The chemical problem at this site on a molybdopterin dehydrogenase from Bacillota is one of mixed character. Much of the surface is loop, where exposed backbone and charged groups lie among aromatic and aliphatic side chains. A binder must cover the nonpolar parts without stranding polar groups away from water. Every structure and binding change described here is computed by a model, and none is measured.

Target sequence: MVNTHYPTSYEEALELLNTYKPTIVAGGTDLMVRKRAWSDLPTNFDKDVLFVGQLEELNYIDRQGSNIHIGAGVTLEDIMDHFHTPTLLSEAIKIMASPAIRHSATLAGNVVNASPAGDTLPVLYVLDSVVVLESVEGIRHVPIHSFITGPGKTIMSHNEMIKEIILSGHKFNHSVYRKVGGRKADAISKLSVCMIMDIKKGIIQDFRAAFGAVGPTVIRDKAIESKLIGKSLTWLDDHTEDIGKWYEPIIKPIDDQRSSASYRKTCTINLLTDFIKHIKHHA

Starting 89-residue minibinder: GSGERLQNIMLFILKFLYNALIRPHSEEVIKSFEEDFKAEAEALEDPEVLEQLKEFLESLLKQTTNEKVKEILEAAIEIVEERLEEIKQ

Predicted structure:
């Protein structure tokens, strides 16, 4: 028998998580949902289920200084429509998720799922997002690039849950989110990219590029990014092909039934160089 | 595997229905769920897995008193039954 759990407080949720190590179900909040909806699940579930979406302590989107804190109970729909949500994130959600998914899935759930094709993840990488994990033993803050270690794999312990995700609310001069392949909203992406650049007086102040579904995890390389910092727009134009060549060795689409792996690599590099070319014409 | 896929579909259903108890879904959102669920059911080829999915939906249906959740569950059961008929030819 697989049991369901409906804690009445965040503290109780952490205790149940520690004892039973259940699958967590979050999303939506309403204090009026207090009765058990379902008490028994079929034996083809292999873990107990912990419902946390009713917990007010997890249902918030708060700006704190230059950062935005998104509680683990907030649905993608509420994030997409929220005043504080960065445009890059709301655009990614609109493209990746059908209405049914937006009204039932959470950002925390997408991060724990850790899919190489998770369309919100490149945005979170570019925004230097931090995963806040909690258990009965305490809280730890983990940068998203350290949290996800492989396809479907994270450093999260079985007695931990995501409390919130912290991301940058900084507004970049130039930014893009693109998804290539599949149906919009409800299809698995063949690749996705998220890129930003800040330019002040013709000098590059910041550059970030993250690529989804072209490696076992989202690809972002701060060493390559740092080579652009402090360079002029003339330098950028002169080195556009070189920048593409710097990224090429680290773009490695997953093999297996991928007659299009070479295509996805080429598309990724073209989207990168197109972004750079666009900046020159509009800087 | 097919066991992991079945669990993911069941979790999607639980999340969708649980949020329906918190905030009623519009007709557009419910139609979106039926389309998404139909696509997931069509990807299942094993009739035993589809029967397990049907049993899960029926168990939820017996346990709920919410009329809108009942309607969603009934539609989902019809989708699984149609898929099972398709496998029979």
């Amino acid at each position: 028998m697989v049991n369901t759990h409906y804690p009445t407080s965040y503290e109780e949720a952490l205790e149940l998580l520690n004892t039973y190590k259940p699958t967590i179900v979050a999303g939506g909040t309403d204090l009026m949902v207090r009765k058990r909806a379902w008490s028994d699940l079929p034996t083809n579930f292999d873990k107990d289920v912990l419902f946390v979406g009713q917990l007010e302590e997890l249902n918030y989107i708060d700006r704190q200084g230059s950062n935005i804190h998104i509680g683990a109970g907030v649905t993608l729909e509420d994030i997409m429509d929220h005043f504080h949500t960065p445009t890059l994130l709301s655009e990614a959600i609109k493209i990746m998720a059908s209405p049914a998914i937006r009204h039932s899935a959470t950002l925390a759930g997408n991060v724990v799922n850790a899919s190489p094709a998770g369309d919100t993840l490149p945005v979170l990488y570019v925004l230097d997002s931090v995963v806040v994990l909690e258990s009965v033993e305490g809280i730890r803050h983990v940068p998203i690039h350290s949290f996800i270690t492989g396809p479907g794999k994270t450093i999260m312990s079985h007695n931990e849950m995501i409390k919130e995700i912290i991301l940058s609310g900084h507004k970049f001069n130039h930014s893009v989110y693109r998804k290539v392949g599949g149906r919009k909203a409800d299809a698995i992406s063949k690749l996705s990219v998220c890129m930003i650049m800040d330019i002040k007086k013709g000098i590059i102040q910041d550059f970030r590029a993250a690529f989804g579904a072209v490696g076992p995890t989202v690809i972002r390389d701060k060493a390559i990014e740092s080579k652009l910092i402090g360079k002029s727009l003339t330098w950028l134009d002169d080195h556009t092909e070189d920048i593409g060549k710097w990224y090429e060795p680290i773009i490695k689409p997953i093999d297996d039934q991928r007659s299009s792996a070479s295509y996805r690599k080429t598309c990724t590099i073209n989207l990168l160089t197109d972004f750079i070319k666009h900046i020159k014409h509009h800087a | 595997g097919s066991g992991e896929r079945l669990q993911n579909i069941m979790l999607f259903i639980l999340k969708f229905l649980y949020n329906a108890l918190i905030r009623p879904h519009s007709e557009e959102v419910i139609k979106s769920f039926e389309e998404d669920f139909k696509a997931e059911a069509e990807a299942l080829e094993d009739p035993e897995v589809l029967e397990q999915l049907k049993e899960f939906l029926e168990s939820l249906l017996k346990q709920t008193t919410n009329e809108k959740v009942k309607e969603i569950l009934e539609a989902a059961i019809e989708i699984v039954e149609e898929r099972l008929e398709e496998i029979k030819q």

In the starting complex, the binder's first helix runs across target V25, W38, F45 and F51. Its second helix meets target S98 to H103, and its third lies against target W38 to P42. Each round mutates the binder and compares the result with the incumbent, the best design so far.

## Round 1: positions 22 and 65

Swap in I22→Q + T65→E and the design ends up a stronger predicted binder, becoming the incumbent. In helix 1, I22 rests on target G28, T29 and D30, whereas glutamine keeps only G28. Loop position 65 has no persistent contact in either form. Other contacts also disappear, including binder Q7's hydrogen bond to target D46, so the contacts do not explain the gain.

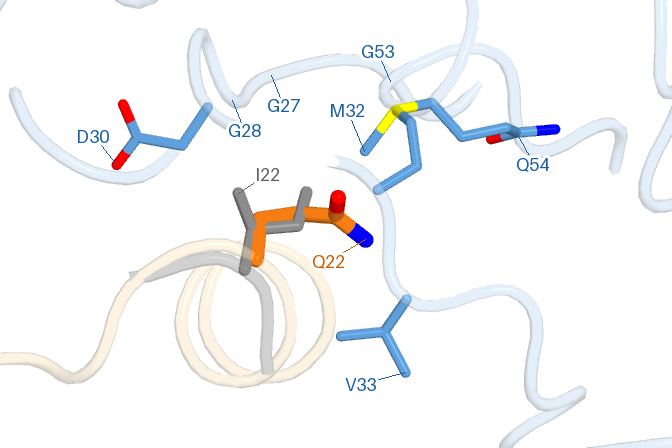
I22→Q near target G28, D30 and V33, with the old side chain gray, the new one orange and target residues blue. Only one of the repeated predictions is pictured each time, with dashes for its possible hydrogen bonds; the text goes by what most predictions agree on, which may be fewer bonds.

## Round 2: positions 18 and 22

Scoring Y18→D + Q22→I suggests poorer binding, and the incumbent stays. In helix 1, Y18 lies against target V25, F51 and G53 and hydrogen-bonds to G53 and Q54. Aspartate keeps F51 and forms a salt bridge with target R34, but loses the rest. The restored isoleucine touches target G28, T29, R34 and G53. Losing tyrosine's combination of ring and hydroxyl is a plausible cause, although the mutations are not separated.

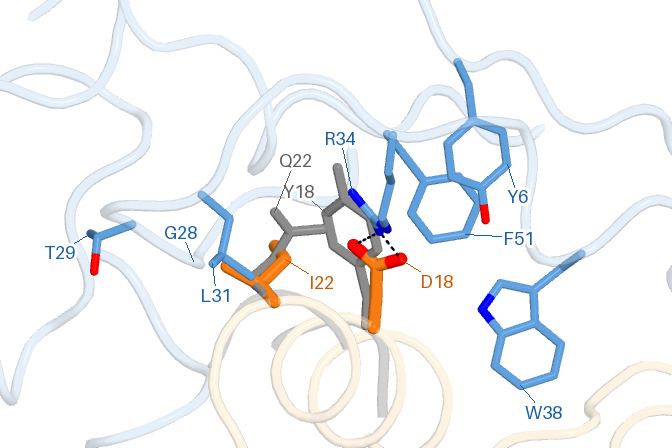
Y18→D + Q22→I near target G28, T29, R34 and F51.

## Round 3: position 36

Computationally, the binder carrying D36→R binds far less favorably than the incumbent and is dropped. D36, in helix 2, hydrogen-bonds to target S98 close to the like charge of target D186. Reversing the charge might seem helpful, yet the variant has no reliable docked arrangement. A short hydrogen-bond acceptor probably matters more here than relief of that repulsion.

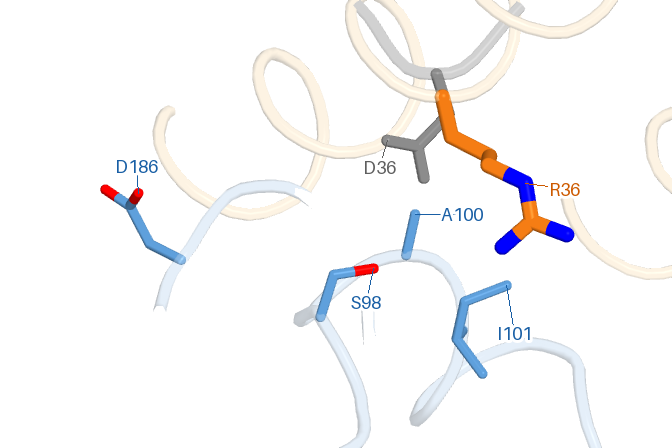
D36→R near target S98, A100, I101 and D186.

## Round 4: positions 7 and 65

With Q7→E + E65→W, the design is a weaker predicted binder and is set aside. Q7, early in helix 1, hydrogen-bonds to the backbone of target N44, while glutamate makes no lasting contact. Glutamate lacks the amide's donor group and may be repelled by target D46. Tryptophan at 65, like the residue it replaces, finds no steady partner.

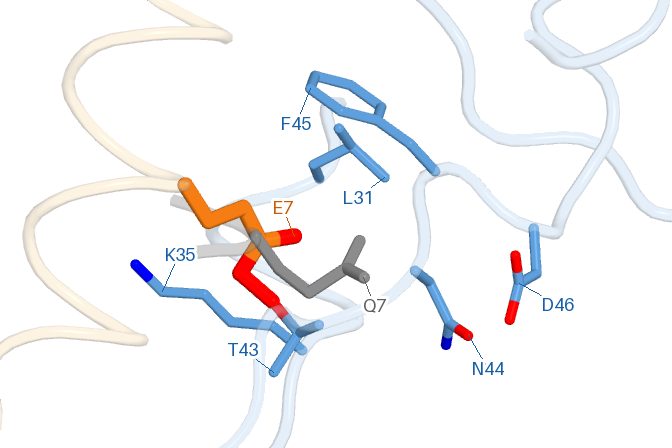
Q7→E near target N44, F45 and D46.

## Round 5: positions 29, 60 and 65

Scoring V29→M + L60→A + E65→D suggests far poorer binding, so none is kept. V29 in helix 2 sits against target P99 and H103, L60 in helix 3 engages target W38, and E65 has no regular partner. The model cannot place the variant with confidence. Disturbing two separate nonpolar contacts may be responsible, but the blame cannot be apportioned.

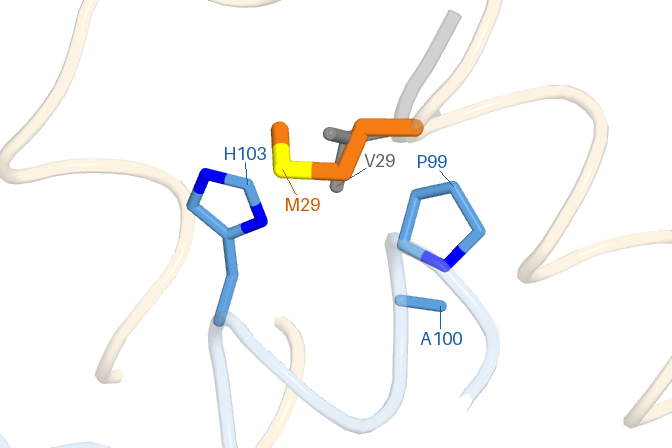
V29→M near target P99, A100 and H103.

## Round 6: position 25

Computationally, the binder carrying H25→F binds more favorably and takes over as incumbent. In the loop after helix 1, histidine only grazes target H103, whereas phenylalanine packs against it. Binder L14 also gains contact with target V49 and F51. This single mutation suggests that a larger, nonpolar ring covers the target histidine better.

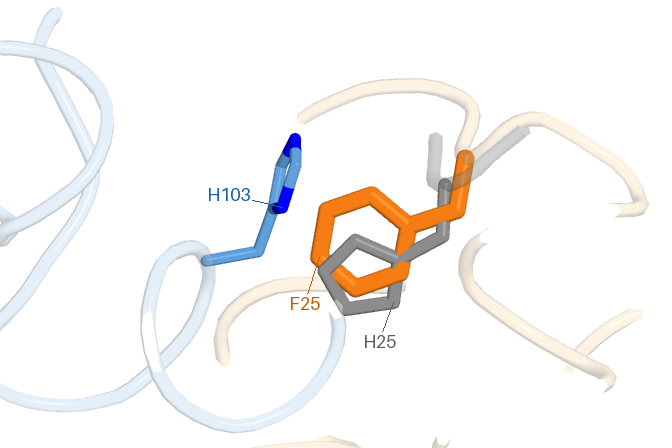
H25→F beside target H103.

## Round 7: positions 21, 36 and 60

Swap in L21→V + D36→P + L60→M and predicted binding becomes much weaker, leaving the incumbent in place. Both leucines lie against target W38, and D36 hydrogen-bonds to target S98. No dependable complex emerges for the variant. Proline removes the carboxylate and may distort helix 2, though the altered packing around the tryptophan could also contribute.

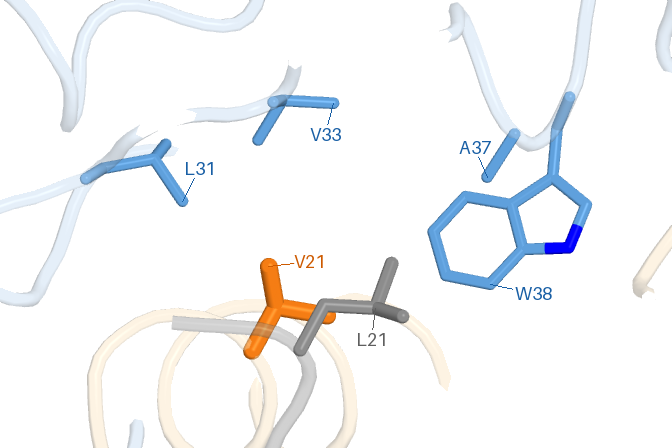
L21→V, laid onto the earlier design's pose, near target V33, A37 and W38.

## Round 8: positions 25, 32 and 65

Scoring F25→Y + S32→Q + E65→A suggests much poorer binding, and the variant is discarded. F25 covers target H103, while S32 in helix 2 nestles against target P99 and A100 and hydrogen-bonds to the A100 backbone. In this incumbent, E65 forms a salt bridge with target K35. The variant's placement is uncertain. Glutamine may be too long for serine's close fit, but the added hydroxyl and lost charge are also candidates.

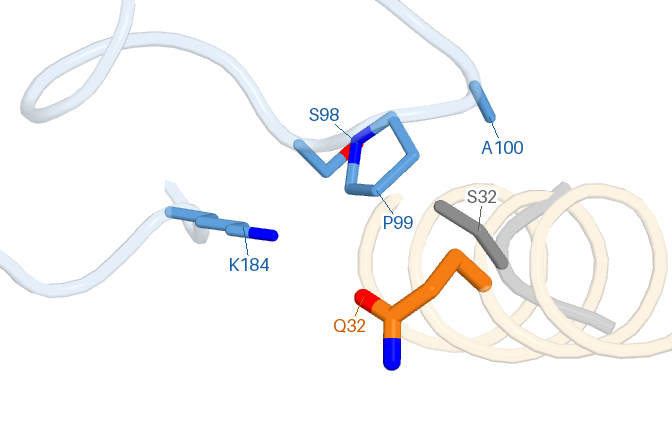
S32→Q near target S98, P99, A100 and K184.

## Round 9: positions 25, 56 and 63

Computationally, the binder carrying F25→L + F56→L + Q63→Y binds far less favorably and is not retained. The phenylalanines contact target H103 and P42, respectively. Q63 in helix 3 leans on target W38 and hydrogen-bonds to S39 and D40. The model finds no convincing way to dock the variant, perhaps because two rings and a well-placed amide disappear together.

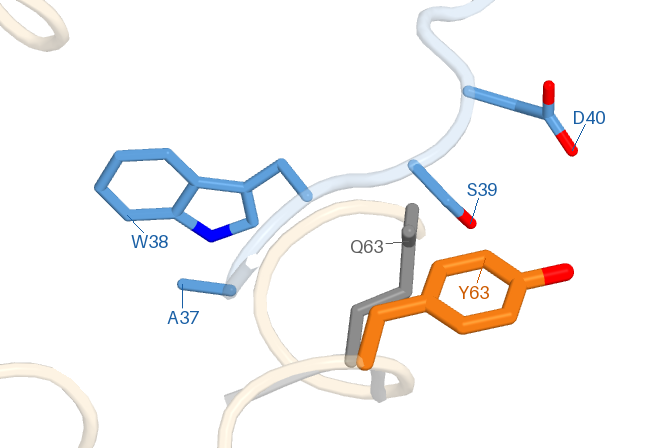
Q63→Y, laid onto the earlier design's pose, near target W38, S39 and D40.

## Round 10: positions 17, 22 and 35

Swap in L17→V + Q22→L + E35→K and the result is a stronger predicted binder, the new incumbent. Valine preserves the contact with target W38. Q22 merely brushes target G28 to L31, whereas leucine settles against V33 and G53. In helix 2, E35's marginal contact with target K184 vanishes. Binder L60 regains a backbone hydrogen bond to target W38 as binder T64 loses its bond to that residue. Leucine's nonpolar packing is a plausible source of the gain, but is not isolated.

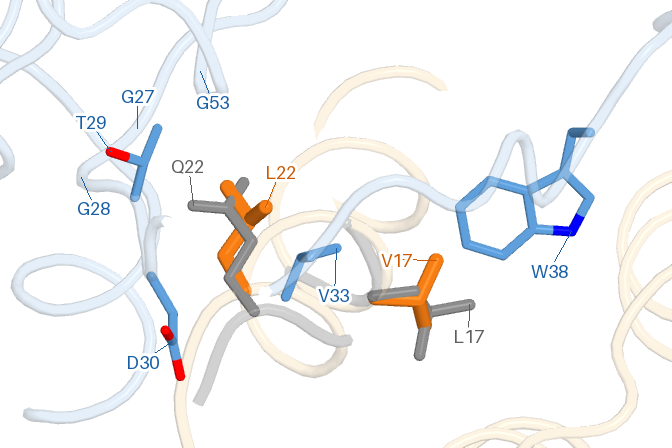
Q22→L + L17→V near target G28, V33, W38 and G53.

## Round 11: positions 10, 19 and 22

Scoring M10→F + N19→Q + L22→Y suggests far poorer binding, so the incumbent stands. Position 10 keeps target F45 but exchanges N44 for P42. N19 hydrogen-bonds to the backbone of target A26 and touches S104, while glutamine makes only glancing contacts. Position 22 moves from target V33 and G53 to G28 and T29. The binder shifts and its Q7 and L14 lose contacts, suggesting that the added bulk unseats helix 1.

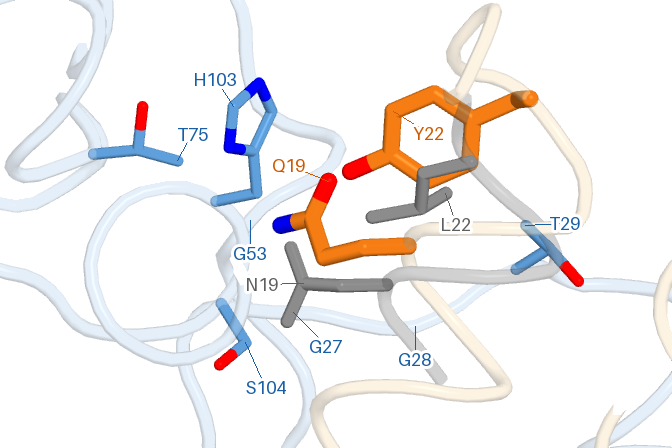
L22→Y + N19→Q near target G28, T29, G53 and S104.

## Round 12: position 33

Computationally, the binder carrying F33→I binds much less favorably and is dropped. In helix 2, F33 scarcely reaches target A100, whereas isoleucine packs against it. Elsewhere, contacts come and go, with binder N19 losing its hydrogen bond to target A26 and binder L14 leaving target L41. The local contact does not explain so large a loss. Phenylalanine may instead support the binder's own fold.

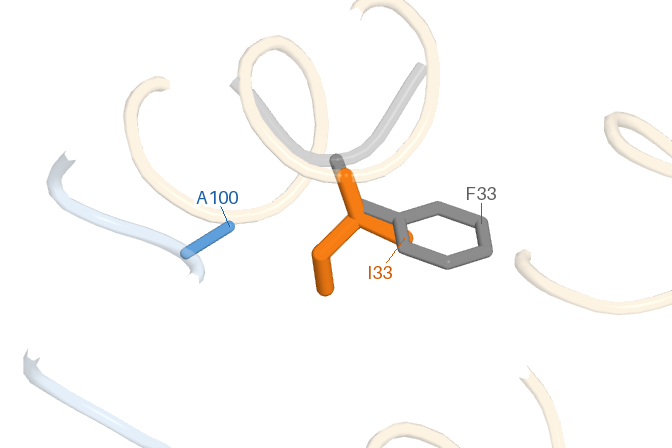
F33→I beside target A100.

## Round 13: positions 19 and 23

With N19→I + R23→F, the design ends up a far weaker predicted binder and is set aside. N19 hydrogen-bonds to the backbone of target A26, while loop residue R23 hydrogen-bonds to target T75 and forms a salt bridge with D78. The variant has no trustworthy binding geometry. Neither hydrocarbon side chain can make these bonds, which probably leaves the target's polar groups poorly served.

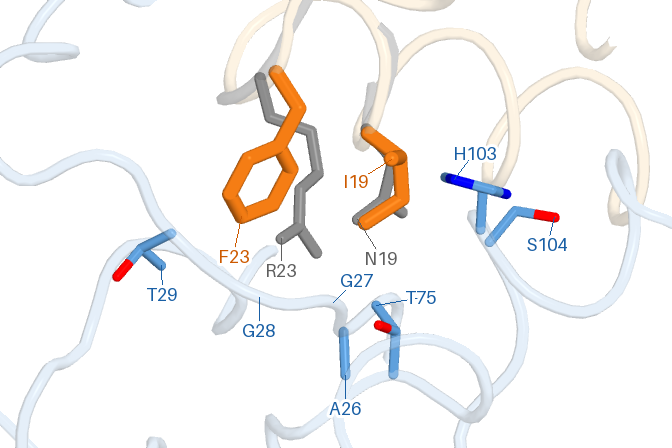
N19→I + R23→F, laid onto the earlier design's pose, near target A26, T75 and S104.

## Round 14: positions 15, 18 and 29

Scoring K15→R + Y18→L + V29→Y suggests much poorer binding, and none is carried forward. K15 lies along target V25, Y18 combines extensive packing with hydrogen bonds to target G53 and Q54, and V29 meets target P99 and H103. Docking becomes uncertain. Loss of Y18 is again a suspect, although a bulky ring at 29 could also obstruct helix 2.

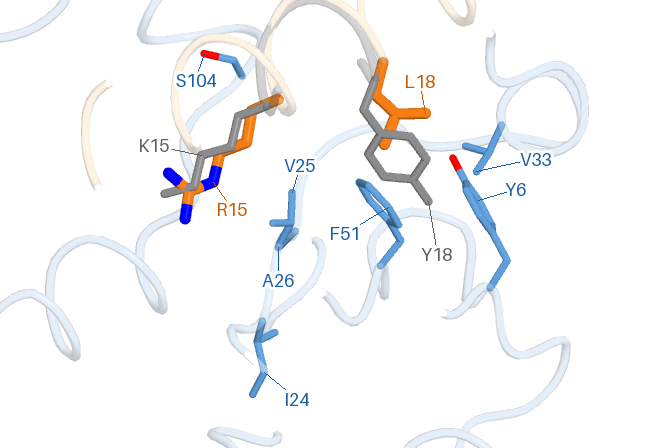
Y18→L + K15→R near target V25, V33, F51 and S104.

## Round 15: positions 15, 17 and 21

Computationally, the binder carrying K15→Q + V17→S + L21→R binds less favorably, and the incumbent remains. Position 15 loosens its hold on target V25, while serine still touches target W38. Arginine leaves W38 to contact target A37 and hydrogen-bond to the R36 backbone. Binder L14 also loses target V49 and F51. The new polar bonding apparently fails to repay the lost nonpolar packing.

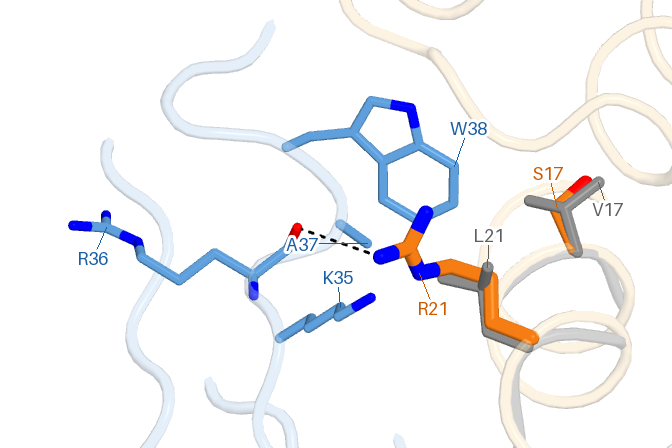
L21→R + V17→S near target R36, A37 and W38.

## Round 16: position 28

Swap in E28→N and the design is predicted to bind about as well as the incumbent, which is kept. Both side chains only skim target P99 from helix 2, so the charge here seems to contribute little.

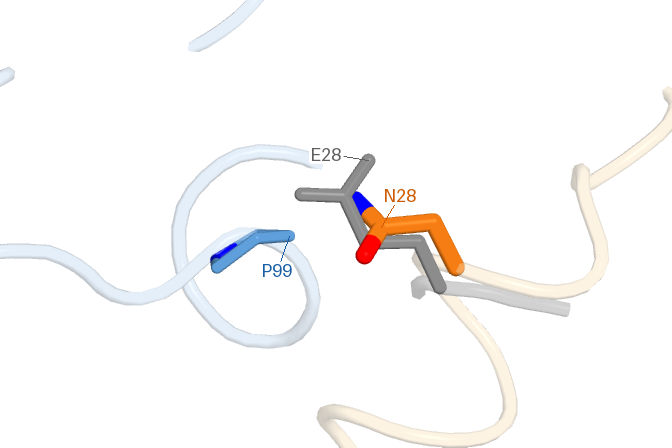
E28→N beside target P99.

## Round 17: position 60

Scoring L60→A suggests poorer binding, so leucine stays. Alanine still touches target W38, but the hydrogen bond from the binder's backbone to that residue is lost. The larger side chain probably both covers the indole ring and holds it in position for that bond.

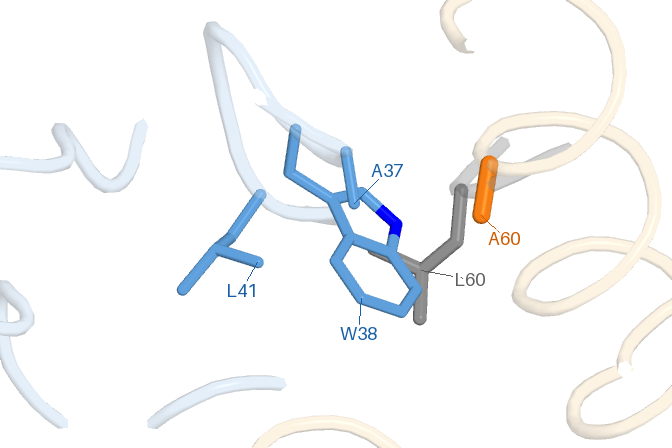
L60→A near target A37, W38 and L41.

## What the predictions favor

The best design is the incumbent from round 10, which differs from the start by L17→V + I22→L + H25→F + E35→K + T65→E. Its interface is modelled with confidence, and its predicted binding is far better than the starting design's.

Final sequence: GSGERLQNIMLFILKFVYNALLRPFSEEVIKSFEKDFKAEAEALEDPEVLEQLKEFLESLLKQTENEKVKEILEAAIEIVEERLEEIKQ

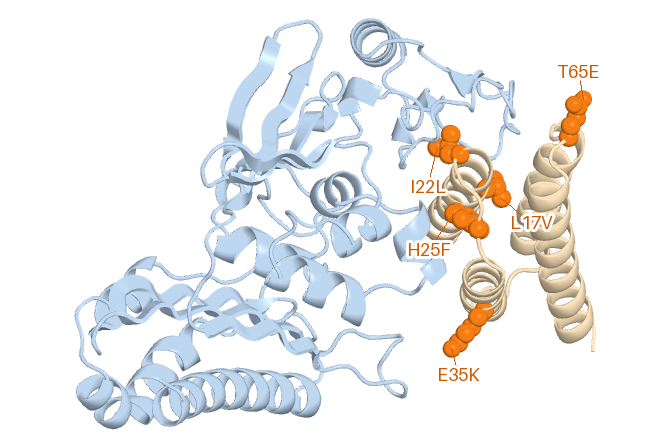
The whole final complex, with the target pale blue, the binder pale orange and side chains that differ from the start as orange spheres.

The predictions favor nonpolar cover for target W38, supplied by binder V17, L21, L60 and V69, with M10, L14 and F56 serving the neighboring patch around target F45 and F51. They also favor leucine at binder position 22 against target V33, phenylalanine at 25 against target H103, and compact V29 and S32 beside target P99.

Among these contacts, the modelled interface relies on well-placed polar groups. Binder Y18 reaches target G53 and Q54, the amides of binder Q7, N19 and Q63 meet target backbone, binder R23 pairs with target D78, and binder D36 bonds to target S98. Binder position 28 tolerates at least asparagine.

Single mutations argue against arginine at binder position 36, isoleucine at 33 and alanine at 60. Combined mutations caution, less specifically, against crowding helix 1, putting polar groups in place of its nonpolar contacts, or replacing its hydrogen-bonding side chains with hydrocarbons.